The starting design is a nanobody (VHH) that sits against the first helix and two neighbouring loops of its target, an HTH cro/C1-type domain-containing protein.

Target: MNEAIKTAIDFVGSQARLGKACGVSQAAVGKWLNGKAKPSPEKVPLIVKATKGLVKNYELRPDLPNLFRKPRSAA

Starting nanobody: QVKLEESGGGSVQAGGSLRLSCAASGHLSSNRLMGWFRQVPGKEREGVARIHSPTDIAWYADSVRDRFTISQDNAKNTVYLQMNSLKLEDTAIYYCTLKHLSRSSGGDSPPVWGQGTQVTVSS

Predicted complex (target, then binder):
Amino acid sequence: MNEAIKTAIDFVGSQARLGKACGVSQAAVGKWLNGKAKPSPEKVPLIVKATKGLVKNYELRPDLPNLFRKPRSAA
Amino acid sequence: QVKLEESGGGSVQAGGSLRLSCAASGHLSSNRLMGWFRQVPGKEREGVARIHSPTDIAWYADSVRDRFTISQDNAKNTVYLQMNSLKLEDTAIYYCTLKHLSRSSGGDSPPVWGQGTQVTVSS
């Protein structure tokens, strides 16, 4: 289970609602949740926007740190 | 365990306003969503609004956007739903909910539900 996707689903209310915000089907969101697929890099900003920044890009694709850099903790 | 105490429901004429409150007590994570679902008898519950405790980031259903405002007082662990310009279709039982969020691999706790409060909008 992808915890960042689960948080996004909980925030917007359903897989269908997240799908609508990202221009994908409910089934595609289900695959993200189950770990059967990862959101493509172009969809990551849409998920961040749909959650109004609650979910961070580096949480959605931690395997792509060069594209979605995790900020260092504030000093 | 978490306990939710709801208040503020009642009857109002269309176009009127009501304010719902929900106070949480017990073992609370700072990282949580609180808000409301509503249910018309015989229909599925629908989400109304949710707010994220540490960030104040809020979500609204399209049907209530611009009419309802969710807010919170974190010192009291309380959320408020200000409902303005009420319509007949807003008549429902409103349930406060709380869900602890996890960002690590591991368990997911089920949402906590309040007892529900009736909101009735008449013409």
């Amino acid at each position: 289970m992808n915890e960042a996707i689960k948080t996004a689903i909980d925030f917007v209310g359903s897989q269908a609602r997240l799908g609508k915000a990202c221009g994908v089907s409910q089934a595609a969101v289900g695959k993200w949740l189950n770990g059967k697929a990862k959101p493509s890099p172009e969809k990551v900003p849409l998920i961040v926007k749909a959650t109004k920044g609650l979910v961070k890009n580096y949480e959605l694709r931690p395997d792509l740190p060069n594209l979605f850099r995790k900020p260092r903790s504030a000093a | 365990q978490v306990k939710l105490e709801e208040s503020g429901g009642g009857s109002v004429q269309a176009g009127g306003s009501l304010r719902l409150s929900c106070a949480a007590s017990g073992h609370l994570s700072s990282n949580r969503l609180m808000g409301w679902f509503r249910q018309v008898p015989g229909k599925e519950r629908e989400g109304v609004a949710r707010i994220h405790s540490p960030t104040d980031i809020a979500w609204y259903a399209d049907s209530v956007r611009d009419r309802f405002t969710i807010s919170q007082d974190n010192a009291k662990n309380t959320v408020y739903l200000q409902m303005n310009s009420l319509k007949l279709e807003d008549t429902a039982i409103y349930y406060c909910t709380l869900k602890h969020l996890s960002r690590s691999s591991g368990g997911d706790s089920p949402p906590v539900w309040g007892q529900g409060t009736q909101v009735t909008v008449s013409s």

Residues are numbered sequentially along each chain, not by an antibody scheme. All structures and outcomes here are computed predictions, not laboratory measurements.

The binder's L33, in CDR1, rests on target D10 and F11. In CDR2, R50 hydrogen-bonds to the backbone of target D10, F11 and V12, while W59 covers target F11 and V12 and bonds to the V12 backbone. Binder I57 lies against target F11, K52 and L54, binder H52 against that same L54, and the backbone of binder A58 bonds to target K52. In CDR3, D108 forms a salt bridge with target K6, and K99 touches target D10. Each also has a like charge nearby: D108 is close to D10, and K99 to K6. This design is the first baseline, the best so far against which each mutant is judged.

The first mutant, W59I/K99E, is predicted to bind worse than the baseline. It cannot be placed with confidence. Isoleucine lacks the broad ring that covers target F11 and V12, and glutamate puts a negative charge where lysine meets target D10. Either could be responsible.

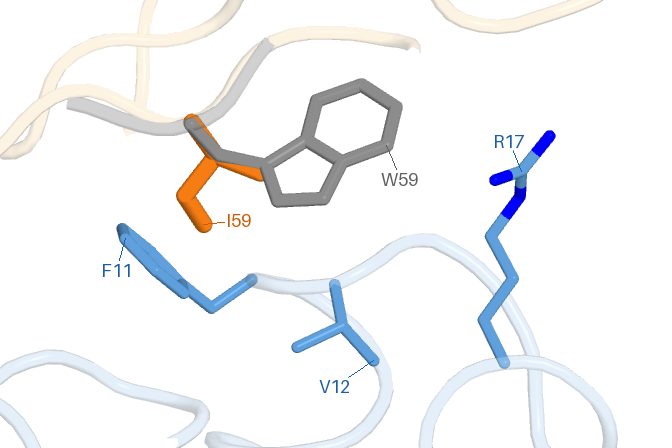
W59I laid onto the baseline pose near target F11, V12 and R17, with the old side chain gray, the new one orange and target residues blue. Only one of the repeated predictions is pictured each time, with dashes for its possible hydrogen bonds; the text follows the consensus of the predictions, so the two can differ.

The interaction made by L33W/S104T is predicted to lose much of the baseline's strength. No reliable pose emerges. Since S104 only grazes target E3, the likelier cause is a bulky tryptophan replacing leucine against target D10 and F11.

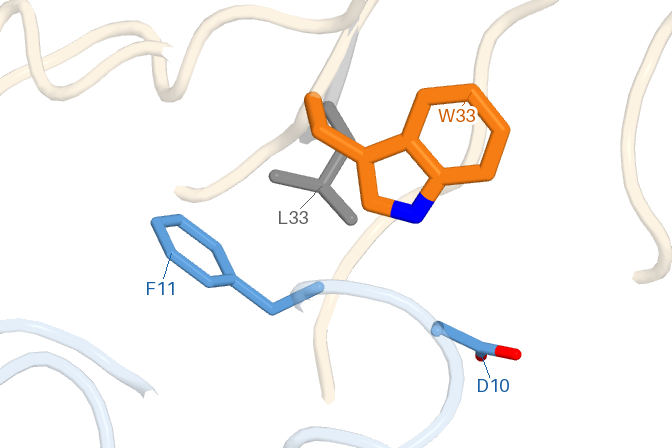
L33W beside target D10 and F11.

With L33Y/R103T, the binder is expected to bind worse. Its placement is uncertain. An aromatic ring may again fit poorly at position 33, although the mutant also replaces R103, which brushes target E3.

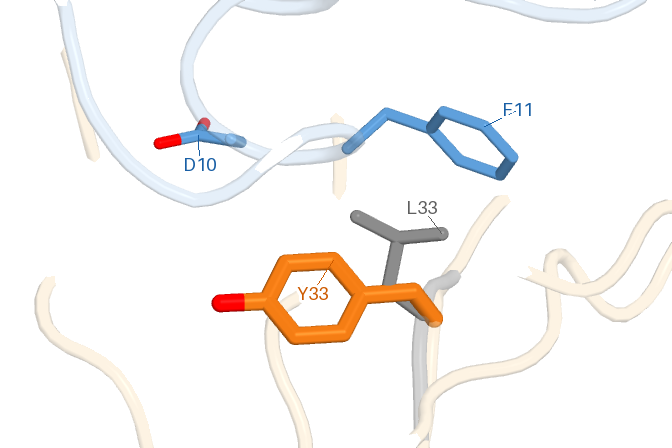
L33Y on the baseline pose, with target D10 and F11.

The modelled interface of R103G is about as good as the baseline's. The faint contact with target E3 disappears, as does the close approach of binder D108 to target D10. The arginine seems dispensable, but the mutation is not kept.

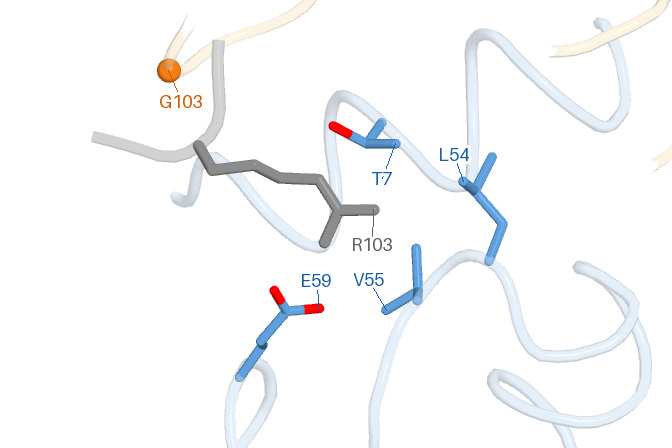
R103G with target T7, L54, V55 and E59.

I57M is a large predicted regression. No dependable pose remains. Methionine is hydrophobic too, but longer and unbranched, which suggests that the space among target F11, K52 and L54 selects for shape as well as greasiness.

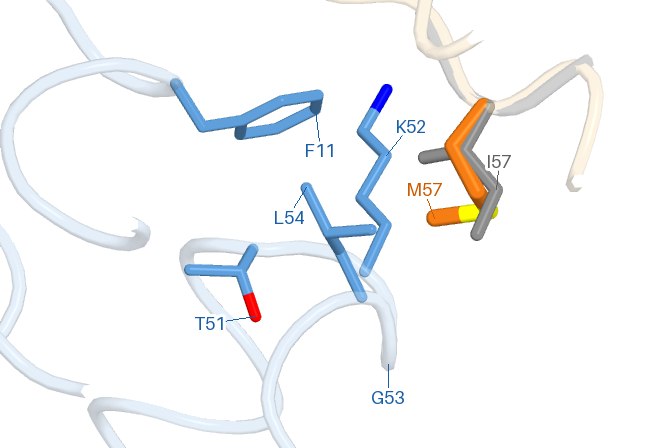
I57M on the baseline pose, among target F11, T51, K52, G53 and L54.

According to the model, S104H probably leaves recognition of the target intact. Serine skims target E3 and histidine makes no lasting contact, so this CDR3 position appears to contribute little. The baseline stays.

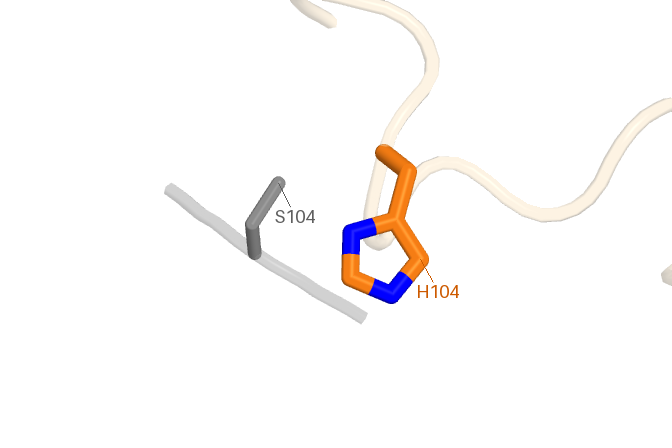
S104H, with the earlier binder laid onto the new pose and no target residue close enough to draw.

T55S is predicted to bind better than the baseline. Threonine at this CDR2 position has no stable contact, whereas serine lightly touches target L54. Losing a methyl group may let the loop settle more comfortably, though so small a contact hardly explains the gain. T55S joins the baseline.

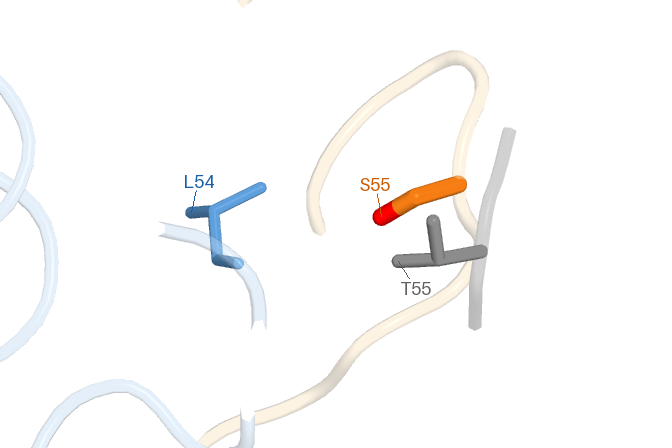
T55S beside target L54.

The interaction made by L33Y/I57F is computed to be far weaker. Its pose is unresolved. Both original side chains meet target F11, and two rings may crowd it, but their effects cannot be separated.

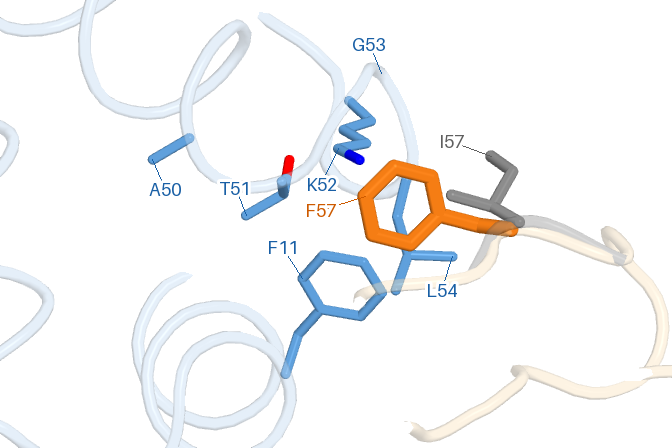
I57F on the baseline pose, with target F11, A50 and T51 through L54.

If R50G is made, binding is expected to be far worse. The model finds no convincing placement. Arginine donates hydrogen bonds to the backbone of target F11 and V12, near the end of the helix, where exposed carbonyls typically welcome a positive donor. Glycine has no side chain to supply them.

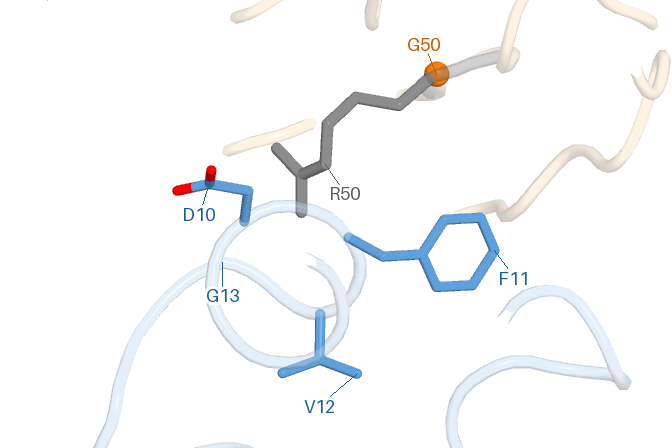
R50G on the baseline pose, facing target D10, F11, V12 and G13.

The predicted interface of S53H/P111R is better than the baseline's. Neither position, in CDR2 and CDR3 respectively, holds a contact before or after, and binder R50 even loses its bond to target V12. The contacts do not explain the gain, and neither mutation can be credited alone. Both are carried forward with T55S.

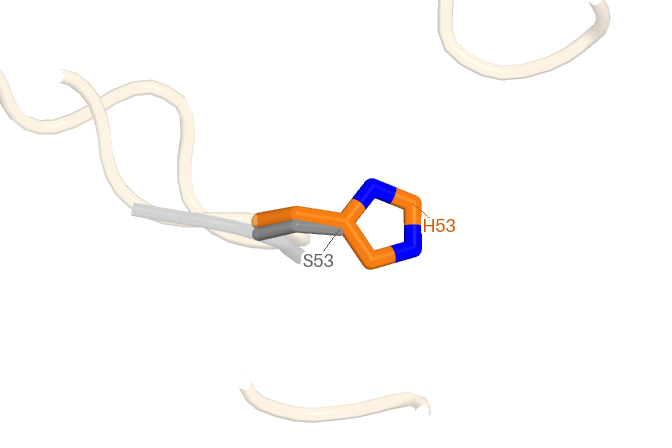
S53H, with no target residue close enough to draw.

I57P/R103Y marks a steep predicted decline. The binder has no well-defined pose. Proline replaces the isoleucine lying on target F11 and L54 and constrains the backbone beside binder A58. That seems the likelier cause, though tyrosine near target E3 may contribute.

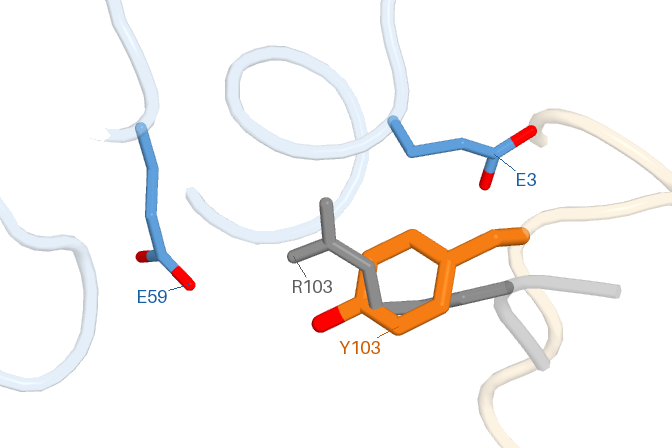
R103Y on the baseline pose, with target E3 and E59.

In the model, A58Q/R103N probably impairs recognition. Asparagine keeps the glancing contact with target E3, but position 58 trades its backbone hydrogen bond to target K52 for marginal contacts with F11 and K52. The longer glutamine may shift the loop out of register.

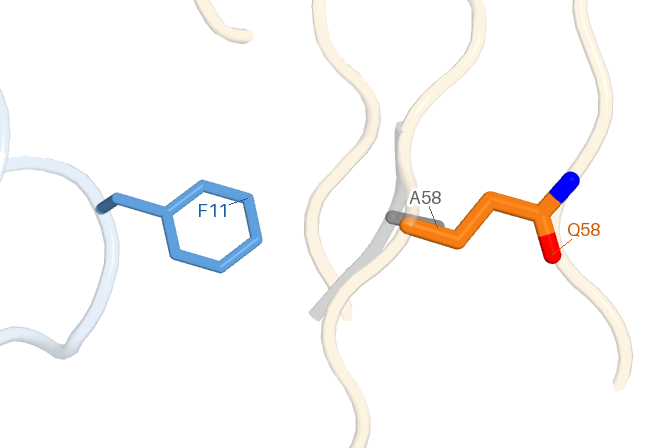
A58Q beside target F11.

I57T/L101I is predicted to bind far worse than the baseline. Threonine keeps target F11 but meets K52 instead of L54, exchanging a hydrophobic partner for a charged one. In CDR3, leucine rests on target D10, whereas isoleucine rests on T7. Either shift could be costly.

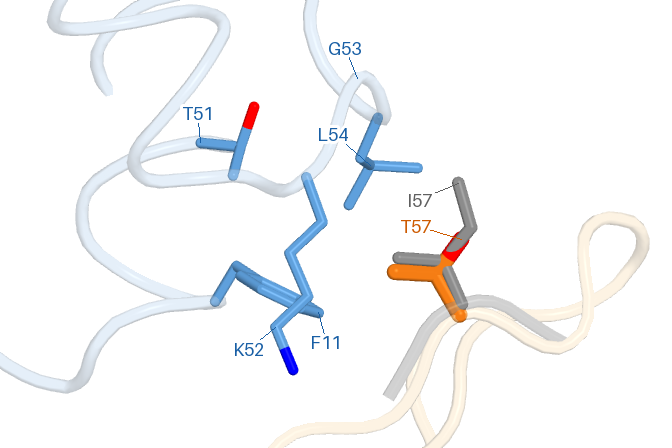
I57T among target F11, T51, K52, G53 and L54.

The interaction made by L33R loses a great deal of predicted strength. No trustworthy pose is found. Arginine might pair with target D10, but this position also lies against F11, which apparently prefers leucine to a long, charged chain.

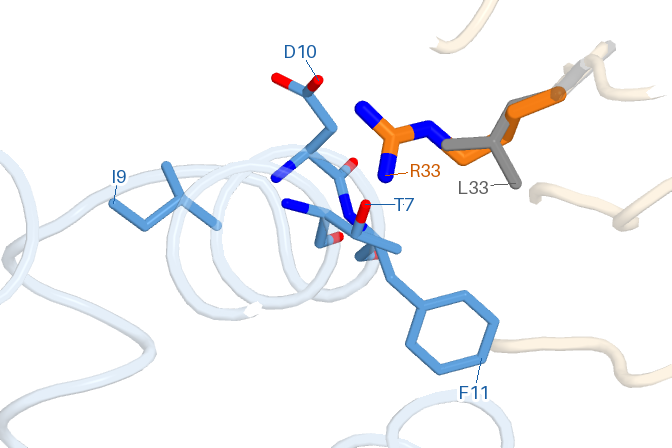
L33R on the baseline pose, with target T7, I9, D10 and F11.

With A58Y/D108W, the binder is expected to bind far worse. Tyrosine preserves the backbone bond to target K52. Tryptophan lies against target E3 and K6 and removes the like-charge pairing with D10, but gives up the salt bridge to K6. That loss is a plausible cause, though tyrosine's bulk may also matter.

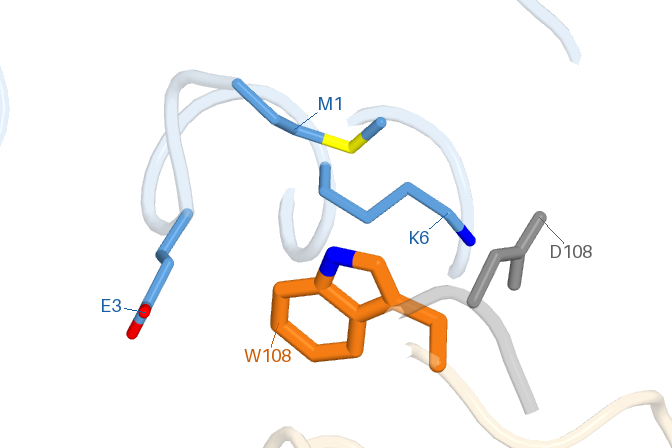
D108W with target M1, E3 and K6.

The modelled interface of L33V/A58V is far poorer than the baseline's. Its geometry is uncertain. One valine may fall short of target D10 and F11, and the other may disturb the backbone bond to target K52.

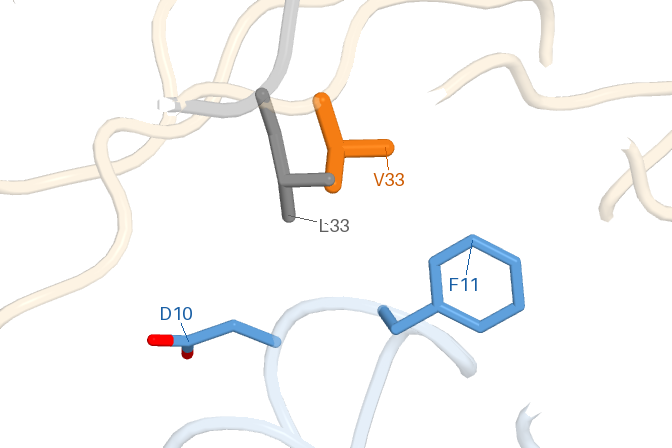
L33V beside target D10 and F11.

R32Y brings no predicted change. Neither side chain at this CDR1 position engages the target consistently. Elsewhere, binder R50 gains packing against target F11 while binder L101 loses it against D10, changes that may offset each other. The mutation is not kept.

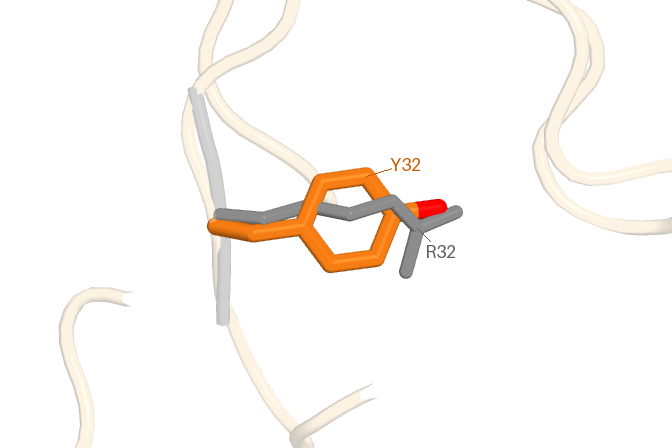
R32Y, with no target residue close enough to draw.

By the model's account, I57N/L101F probably impairs recognition severely. The binder cannot be positioned reliably. Polar asparagine is a poor chemical match for target F11 and L54, and phenylalanine adds bulk against target D10, so both are suspects.

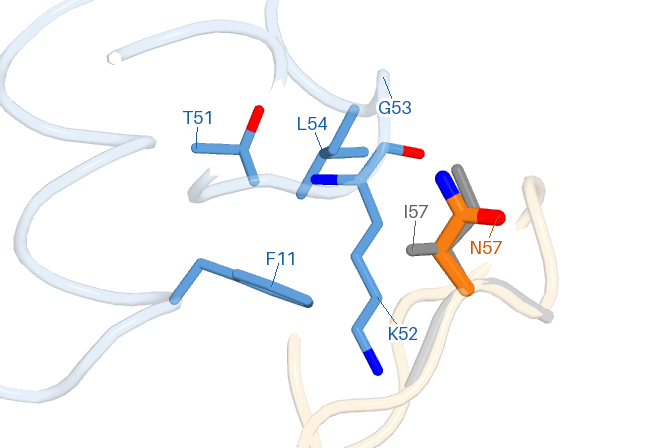
I57N on the baseline pose, among target F11, T51, K52, G53 and L54.

S102G/G107S is predicted to bind about as well as the baseline. Position 102 still skims target E3, and position 107 still brushes target M1 while losing a faint contact with K6. This edge of CDR3 seems tolerant of small residues, and the baseline stands.

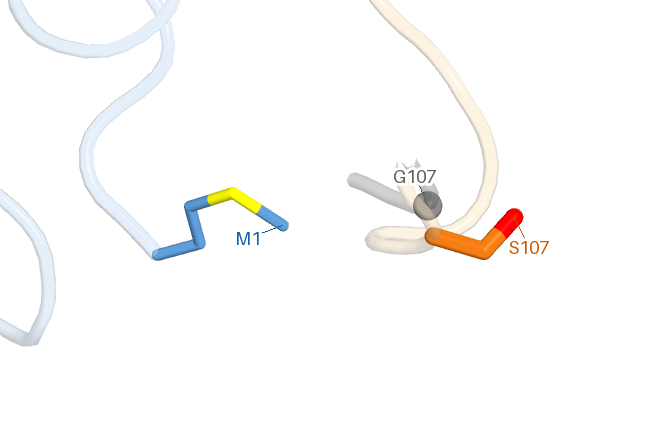
G107S beside target M1.

The best design overall carries S53H/T55S/P111R. It is predicted to bind far better than the starting nanobody, with moderate confidence in the modelled interface.

Final nanobody: QVKLEESGGGSVQAGGSLRLSCAASGHLSSNRLMGWFRQVPGKEREGVARIHHPSDIAWYADSVRDRFTISQDNAKNTVYLQMNSLKLEDTAIYYCTLKHLSRSSGGDSPRVWGQGTQVTVSS

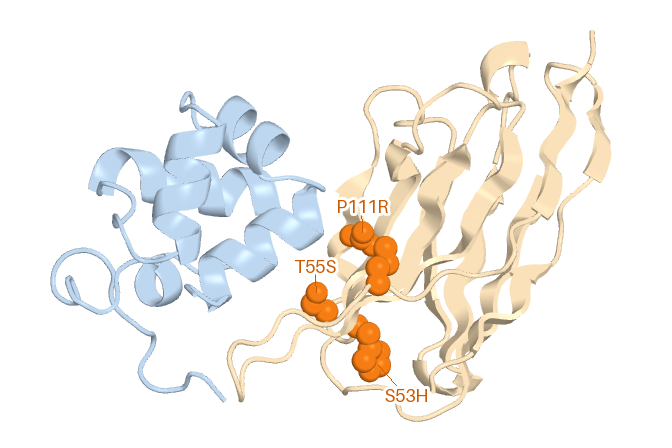
The final complex, with the target pale blue, the binder pale orange and the side chains that differ from the start as orange spheres.

The predictions favor a binder that surrounds target F11 with well-fitted hydrophobic side chains and anchors them with polar bonds. Single mutations support three choices most directly: leucine at binder position 33 against target D10 and F11, isoleucine at 57 against target F11 and L54, and arginine at 50 bonding to the F11 backbone. Paired mutations suggest, less firmly, keeping W59 over target F11, a small A58 with its backbone bond to target K52, K99 and L101 against target D10, and an acidic D108 facing target K6. Binder H52 also rests on target L54 but is untested.

The changes to avoid are those that alter size, shape or polarity around target F11, even seemingly conservative ones, and probably those that remove the salt bridge to K6. The predicted gains come from the margins, with serine at binder position 55 and the pair H53 and R111, while the binder's principal contact residues keep their identities.